The target was a heavy-metal-associated domain-containing protein from Alphaproteobacteria.

Target sequence: MATFSIPSTSCGHCRAKVEKTIHALDAEAQIDFDMASRSINLRSRADPDSVQTALAAAGYPASLV

Starting antibody Fv, numbered sequentially along each chain: VH: EVQLLQSGAELVRPGALVKLSCKASGFGARALLLHWVKQRPEQGLEWFGWIFIIFDATIYDPKFQGKASITADTSSNTAYLQLSSLTSEDTAVYYCAGRDVFSWKRDYWGQGTSVTVSS VL: DVLMTQTPLSLPVSLGDQASISCRSSQSLLRSQGSRYLEWYLQKPGQSPKLLIYKISNRGSGVPDRFSGSGSGTDFTLKISRVEAEDLGVYYCFQYLQTPPTFGGGTKLEIK

Modelled complex:
Amino acid sequence: MATFSIPSTSCGHCRAKVEKTIHALDAEAQIDFDMASRSINLRSRADPDSVQTALAAAGYPASLV
Amino acid sequence: EVQLLQSGAELVRPGALVKLSCKASGFGARALLLHWVKQRPEQGLEWFGWIFIIFDATIYDPKFQGKASITADTSSNTAYLQLSSLTSEDTAVYYCAGRDVFSWKRDYWGQGTSVTVSS
Amino acid sequence: DVLMTQTPLSLPVSLGDQASISCRSSQSLLRSQGSRYLEWYLQKPGQSPKLLIYKISNRGSGVPDRFSGSGSGTDFTLKISRVEAEDLGVYYCFQYLQTPPTFGGGTKLEIK
């Protein structure tokens, strides 16, 4: 379980792009969004640093919390 | 096991353009974060870009934007490096390197491609 | 850019010695989760680089336990407890917290 802060997520469209990016790395990833705090809780086999890099490449800079 | 095979040596004139390739093969080759590293003769390593082949997304060192273009062909699992407006400063070995997105302890390096720019 | 400064530039040793290589970053690599965005690579003569240490202190795949990494913030150290002939080459530290990721200038480990 890893928690990422993604300040640029503010709408459903942003959520869909984040999900698509993470599922491209790990199709079995489980993602719980907290839109109020603009964060996600992630269960994935992908390394958190690879997820952080992928989100940045997709335009969603993220910080591991 | 993943293998990265890079294209052959290039000898070119100033002002020319080259396109280098890096083909990833083997089990897990689609789950790589690739990056490109330049090493001038008897010098250190210089990073200049990442790419995820799986969705063709790239991050550059700003100093190399305009000089370098990094792309991928997801169907052939191949990354490309195009270098433009070549000068003697571009004479170097160019490595592609991969990092396993599931097992961060594993890295893979191509053998390097030598580019020589001579007048 | 984050400047990574390695010392020494050259490190002559006898086989069996302990070796210590320092890497200092021009900006802190510390985040809320601690320091984790620092790696060490070895480039042996005539070869491509290879990962030695990731996330400050974790050995890469196949790396012998005589290699260890430590540090936090701006100061990082690679140690080799008993140098072997296969350890010769140039050691680089590498940060990927800030874009662009940057390598240190290298430390050449060589036998006296």
């Amino acid at each position: 379980m890893a928690t990422f802060s993604i300040p640029s997520t503010s709408c459903g469209h942003c959520r869909a792009k984040v999900e698509k990016t993470i599922h491209a790395l790990d199709a079995e990833a489980q993602i719980d969004f907290d839109m109020a705090s603009r964060s996600i809780n992630l269960r994935s086999r992908a390394d958190p640093d690879s997820v952080q890099t992928a989100l940045a490449a997709a335009g969603y800079p993220a910080s591991l919390v | 096991e993943v293998q990265l095979l890079q294209s052959g040596a290039e000898l070119v004139r100033p002002g020319a353009l080259v396109k280098l390739s890096c083909k990833a093969s083997g089990f897990g080759a689609r789950a790589l974060l690739l990056h490109w590293v330049k090493q001038r003769p008897e010098q250190g390593l210089e990073w200049f870009g990442w790419i995820f082949i799986i969705f063709d997304a790239t991050i550059y060192d700003p100093k190399f934007q305009g000089k370098a273009s990094i792309t991928a062909d997801t169907s052939s699992n191949t990354a490309y490096l195009q270098l433009s407006s070549l000068t003697s400063e571009d004479t170097a070995v160019y490595y592609c390197a991969g990092r396993d997105v599931f097992s961060w302890k594993r890295d893979y390096w191509g053998q390097g491609t030598s580019v020589t720019v001579s007048s | 850019d984050v400047l990574m400064t390695q010392t020494p530039l050259s490190l002559p040793v006898s086989l069996g010695d302990q070796a210590s290589i320092s890497c200092r970053s021009s900006q802190s690599l510390l985040r809320s989760q601690g320091s984790r965005y620092l790696e060490w690579y070895l480039q042996k003569p005539g070869q491509s680089p290879k990962l030695l240490i990731y996330k400050i202190s974790n050995r890469g795949s196949g790396v012998p336990d005589r290699f260890s990494g430590s540090g936090s913030g701006t100061d990082f150290t690679l140690k080799i407890s008993r140098v072997e002939a296969e350890d010769l080459g140039v050691y680089y530290c590498f940060q990927y917290l800030q874009t662009p990721p940057t390598f240190g200038g290298g430390t050449k480990l060589e036998i006296k």

All structures and binding effects described here were computed, and none was measured.

The first mutant, heavy-chain F52L+V101W+W104R with light-chain Y37Q, was a predicted regression from the starting design, the initial reference. In CDR-H2, the smaller L52 lost target L25 and T53, keeping A54 and adding A57. In CDR-H3, R104 hydrogen-bonded to target S50 but gave up the tryptophan's packing on D49 and S50. New contacts from heavy-chain W101 to target L25 and A54, and from light-chain Q37 to D49, apparently did not compensate.

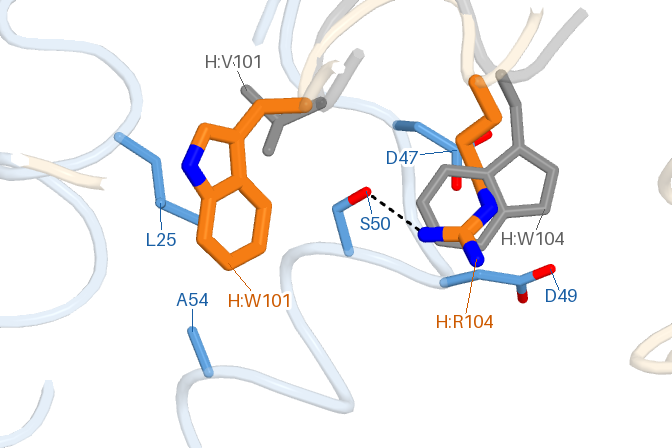
Heavy-chain V101W and W104R beside target L25, D47, D49, S50 and A54, with old side chains gray, new ones orange and target residues blue. The close-ups each come from a single predicted structure, whose polar contacts are dashed; the description keeps to bonds found in a majority of the models.

Swapping in heavy-chain A57F+V101I+R106K left a much weaker predicted binder, with no reliable pose. Heavy-chain A57 had rested on the target's own A57, V101 had hydrogen-bonded through its backbone to target D47 and S50, and R106 had no steady contact. Without a pose, the cause could not be traced.

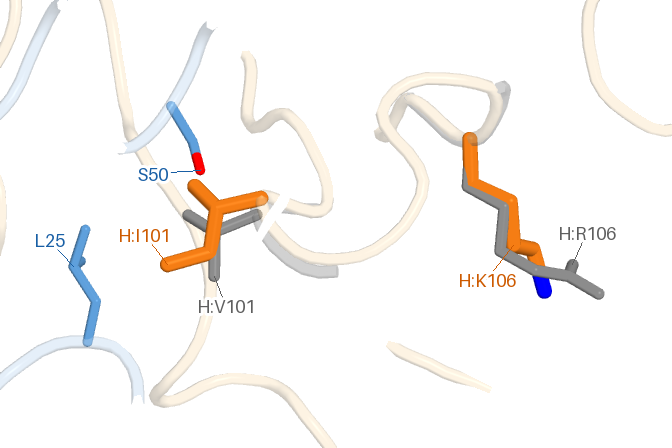
Heavy-chain V101I and R106K, overlaid on the reference pose, near target L25 and S50.

Next came heavy-chain F55Y+F102I with light-chain K55R+Y96F, which greatly worsened predicted binding and also gave no dependable pose. Heavy-chain F55 had covered target A24 and A54, and F102 had lain against D26, R45 and A46. Light-chain K55 had formed a salt bridge with target D47, while Y96 hydrogen-bonded to D49. Phenylalanine lacks the hydroxyl for that bond, one possible cost among several.

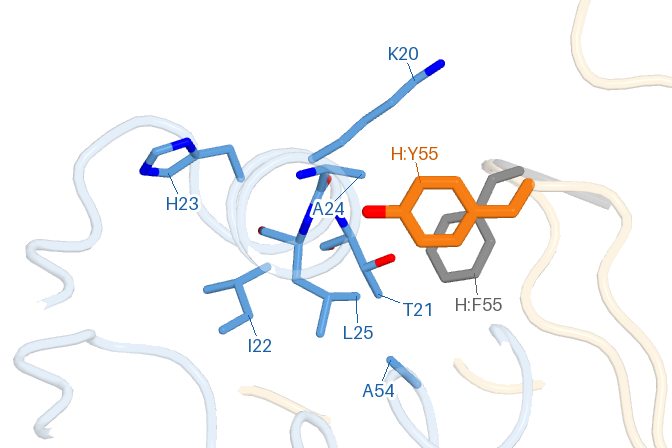
Heavy-chain F55Y, overlaid on the reference pose, beside target K20 through L25 and A54.

Heavy-chain F55L+A57F+W104R, placed in the reference, shifted modelled binding unfavorably. L55 traded target A54 for T21, and F57 extended to target A58. R104 touched only target D47, where tryptophan had spanned D47, D49 and S50. Arginine suits an acidic patch by charge, but its flexible chain may have been a poor replacement for a broad ring.

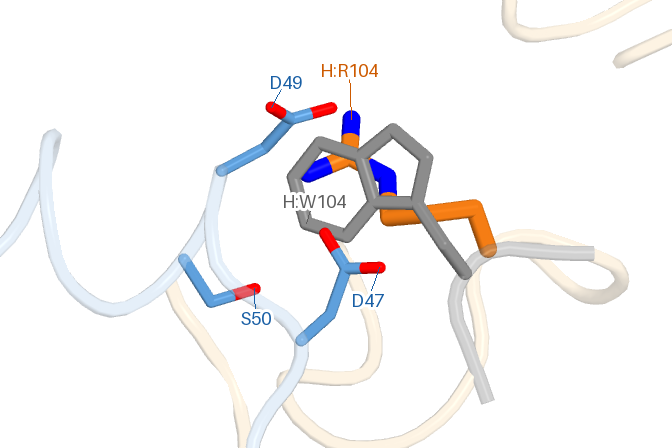
Heavy-chain W104R with target D47, D49 and S50.

Set against the reference, heavy-chain L33S+I59V+W104R was predicted to bind far more weakly. S33 in CDR-H1 lost the leucine's contact with target T53, the shorter V59 kept target A57 but lost A56, and R104 packed only on target D49. Light-chain Y37 also lost its hydrogen bond to target Q52. Thinning the packing at three places probably added up.

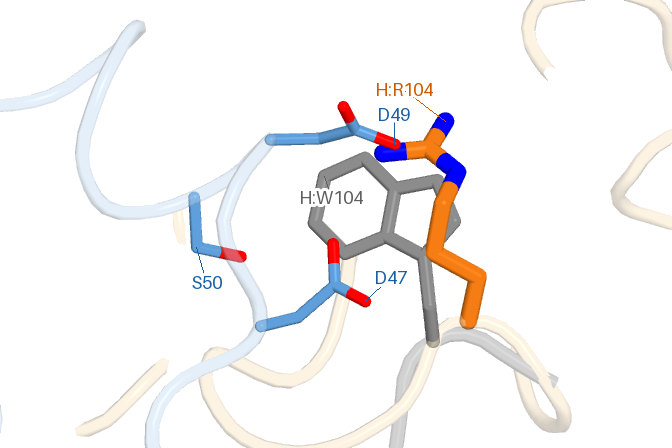
Heavy-chain W104R near target D47, D49 and S50.

With the same baseline, heavy-chain I59V+V101I+F102I plus light-chain Y37H lowered predicted affinity. The pose moved, and heavy-chain I101 lost the backbone bond to target D47. Heavy-chain I102 left the D26, R45 and A46 patch, V59 again lost target A56, and light-chain H37 only grazed D49 and Q52. Even the unchanged heavy-chain L33 and F52 came off target T53, suggesting that these contacts depended on one another.

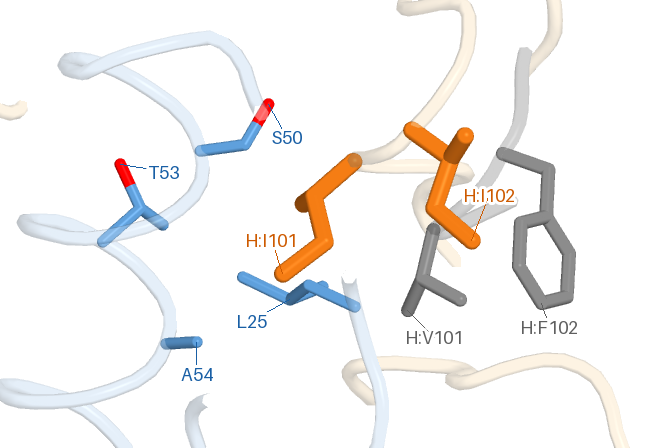
Heavy-chain V101I and F102I near target L25, S50, T53 and A54, with the old binder overlaid on the new pose.

Heavy-chain A31K+F55L with light-chain R31E+Q33N was a predicted improvement and became the reference. Where alanine had made no steady contact, heavy-chain K31 hydrogen-bonded to the backbone of target A24 and L25. Lysine's long reach and charged tip suit backbone carbonyls at a helix end, a plausible source of the gain. Heavy-chain L55 again traded target A54 for T21. In CDR-L1, E31 gave up a hydrogen bond to target S63, while N33 kept its packing on L64 and V65 and moved its hydrogen bond from the V65 backbone to that of L64. No substitution could be credited alone.

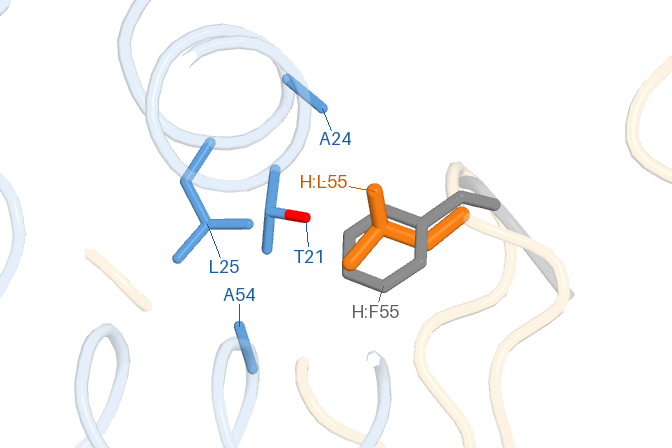
Heavy-chain F55L beside target T21, A24, L25 and A54.

Introducing heavy-chain F52N+L55V with light-chain S32L+K55R produced a far weaker modelled binder. Polar N52 merely brushed target L25, where phenylalanine had packed on L25, T53 and A54, and V55 scarcely reached A24. Heavy-chain K31 lost both backbone bonds. Light-chain L32 made no steady contact, and Y96 lost its bond to target D49. Light-chain R55 bridged both D47 and D49, but the extra salt bridge apparently could not offset these losses.

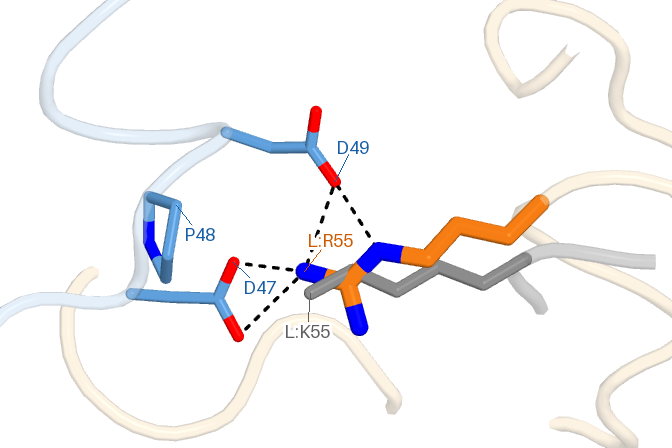
Light-chain K55R with target D47, P48 and D49.

The combination of heavy-chain I54F+V101T and light-chain Y37K improved predicted binding and was carried forward as the reference. F54 packed on target A24 and L25, where isoleucine had only skimmed A24, although neighboring heavy-chain L55 lost its contacts. T101, similar in shape to valine, kept both backbone bonds and the packing on target L25 and S50, losing A46. Light-chain Y37 had been making only faint contact in the previous reference, whereas K37 formed a salt bridge with target D49 and hydrogen-bonded to Q52. The added ring and the complementary charge were both plausible contributors.

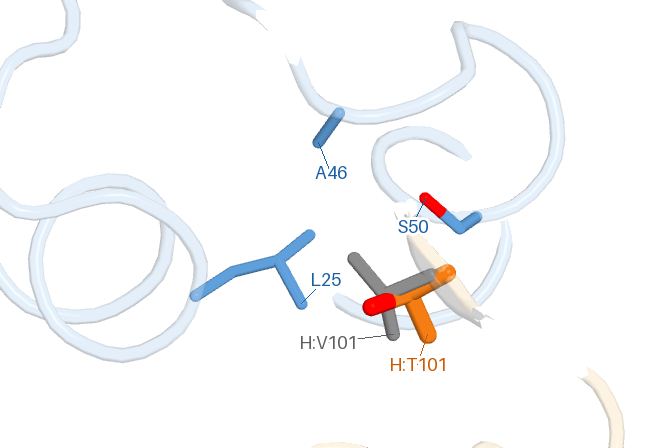
Heavy-chain V101T near target L25, A46 and S50.

Heavy-chain D56G+T101I+D107I left modelled binding about where it was, so the reference stayed. Positions 56 and 107 had no steady contact before or after. I101 lost the backbone bond to target S50 but kept the one to D47, along with the packing on L25 and S50. This suggested that a threonine hydroxyl was not essential there.

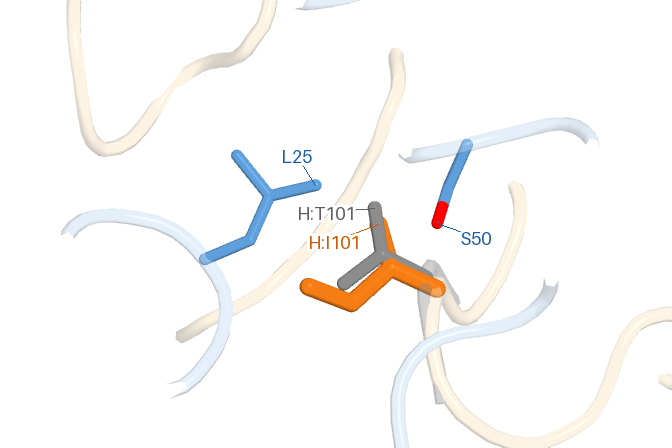
Heavy-chain T101I beside target L25 and S50.

Compared with the reference, heavy-chain W50S+F52S with light-chain Y96N was a much weaker predicted binder and had no trustworthy pose. Heavy-chain W50 and F52 had both packed on target T53, with F52 also on A54, and light-chain Y96 had packed on and hydrogen-bonded to D49. Replacing three rings with small polar groups probably removed too much contact surface.

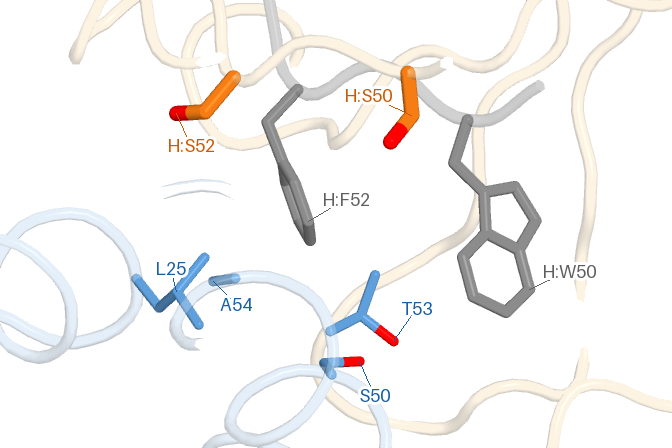
Heavy-chain F52S and W50S with target L25, S50, T53 and A54.

Heavy-chain K31L+W50S+F52W sharply lowered predicted affinity. L31 had no side-chain donor to preserve the bond to the target A24 backbone, and S50 of the heavy chain lost target T53. The larger W52 spread over target T21, A24, L25 and A54 but also left T53. Touching more residues apparently did not make up for uncovering that threonine and losing the lysine's bond.

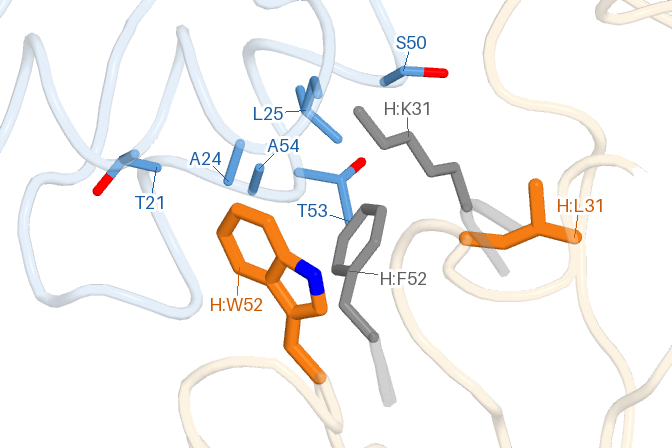
Heavy-chain F52W and K31L near target T21, A24, L25, S50, T53 and A54.

Heavy-chain T101V+W104G with light-chain E31N+G60A was a large predicted regression. Neither light-chain position contacted the target steadily, before or after. V101 kept the backbone bond to target D47 but lost the one to S50 and the packing on L25. G104 lost all of the tryptophan's contacts with target D47, D49 and S50. Since valine had served at 101 in earlier references, the missing ring was the likelier cause.

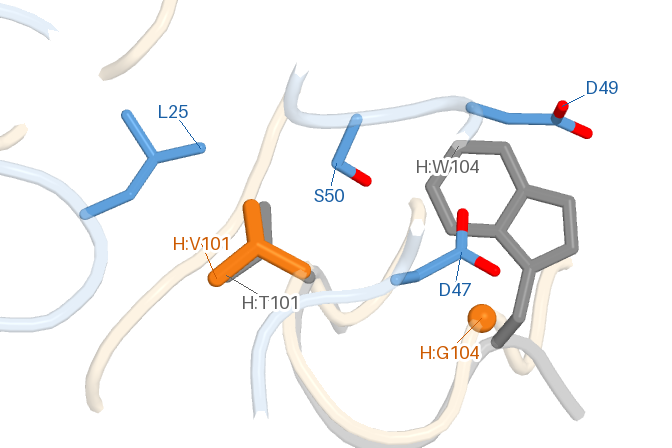
Heavy-chain T101V and W104G with target L25, D47, D49 and S50.

Substituting heavy-chain F52N+T101N and light-chain Y96R gave a far weaker predicted binder, for which no convincing pose emerged. The substitutions replaced the ring on target T53 and A54, the branched side chain against L25 and S50, and the tyrosine on D49. Arginine could in principle pair with that aspartate, but its own effect could not be separated from those of the two asparagines.

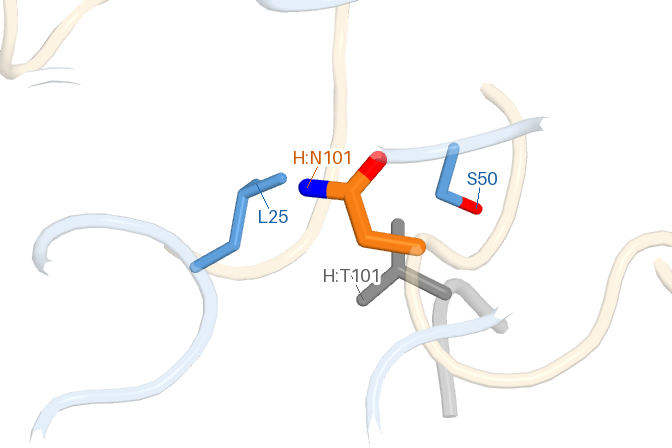
Heavy-chain T101N beside target L25 and S50.

Heavy-chain W104N with light-chain N33F+K55H greatly worsened modelled binding. N104 hydrogen-bonded to target D47 but lost the tryptophan's packing, and heavy-chain T101 lost its bond to S50. Light-chain F33 kept only target V65, giving up the backbone bond to L64. H55, shorter than lysine and usually uncharged, exchanged the salt bridge with target D47 for a hydrogen bond to D49. The new polar contacts seemed poor compensation.

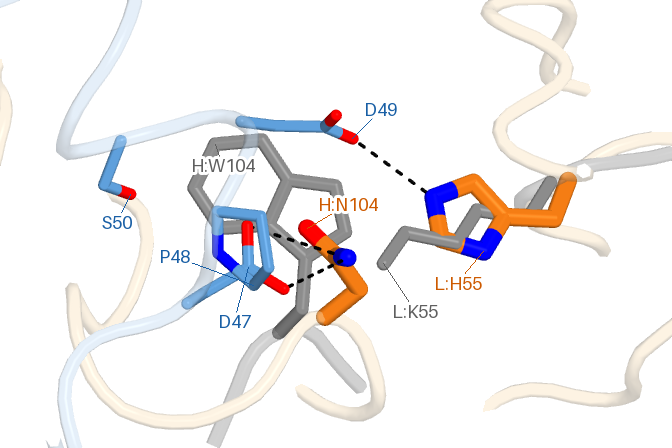
Heavy-chain W104N and light-chain K55H near target D47, P48, D49 and S50.

Placed in the reference, heavy-chain F52M+F54I+T58S+W104R moved predicted binding unfavorably. M52 left target T53 and A54 for A24 and L25, I54 only grazed A24, and position 58 remained peripheral. Heavy-chain K31 lost its backbone bond, though L55 regained target T21 and A24. R104 made a salt bridge with target D47, hydrogen-bonded to S50 and packed on D47 and D49. Even with these contacts, arginine had again appeared in a weaker mutant, although it was never tested alone.

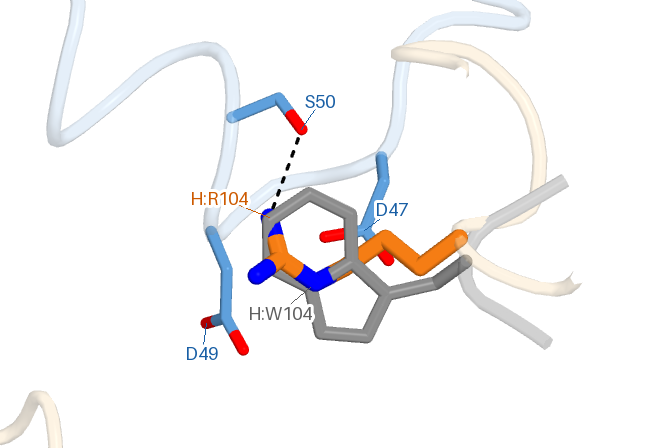
Heavy-chain W104R beside target D47, D49 and S50.

The best design overall was the ninth mutant, carrying heavy-chain A31K+I54F+F55L+V101T and light-chain R31E+Q33N+Y37K. It was predicted to bind better than the start, with moderate confidence in its modelled interface.

Its sequence: VH: EVQLLQSGAELVRPGALVKLSCKASGFGARKLLLHWVKQRPEQGLEWFGWIFIFLDATIYDPKFQGKASITADTSSNTAYLQLSSLTSEDTAVYYCAGRDTFSWKRDYWGQGTSVTVSS VL: DVLMTQTPLSLPVSLGDQASISCRSSQSLLESNGSRKLEWYLQKPGQSPKLLIYKISNRGSGVPDRFSGSGSGTDFTLKISRVEAEDLGVYYCFQYLQTPPTFGGGTKLEIK

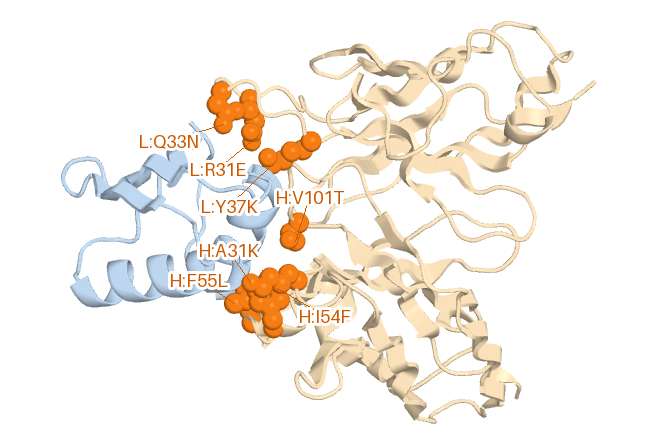
The whole final complex, with the target pale blue, the binder pale orange and side chains that differ from the start as orange spheres.

The predictions favored broad nonpolar coverage of the target's helices: heavy-chain L33, W50 and F52 on T53, F54 on A24 and L25, and A57 and I59 around target A56 and A57. In CDR-H3, they favored a compact branched residue at 101 with its backbone bonded to target D47, flanked by the rings of F102 near D26, R45 and A46 and of W104 across D47, D49 and S50. Around this packing they favored well-placed polar groups: light-chain K55 and K37 against target D47 and D49, light-chain Y96 on D49, and heavy-chain K31 and light-chain N33 reaching the target backbone at A24 and L64.

The predictions argued against shrinking the aromatic residues or trading them for polar ones, and even enlarging heavy-chain F52 came with a loss. Every mutant that replaced heavy-chain W50, F52, F102 or W104, or light-chain K55 or Y96, was predicted to bind more weakly, sometimes despite a new salt bridge. Because substitutions always came in groups, these preferences remained inferences from recurring patterns.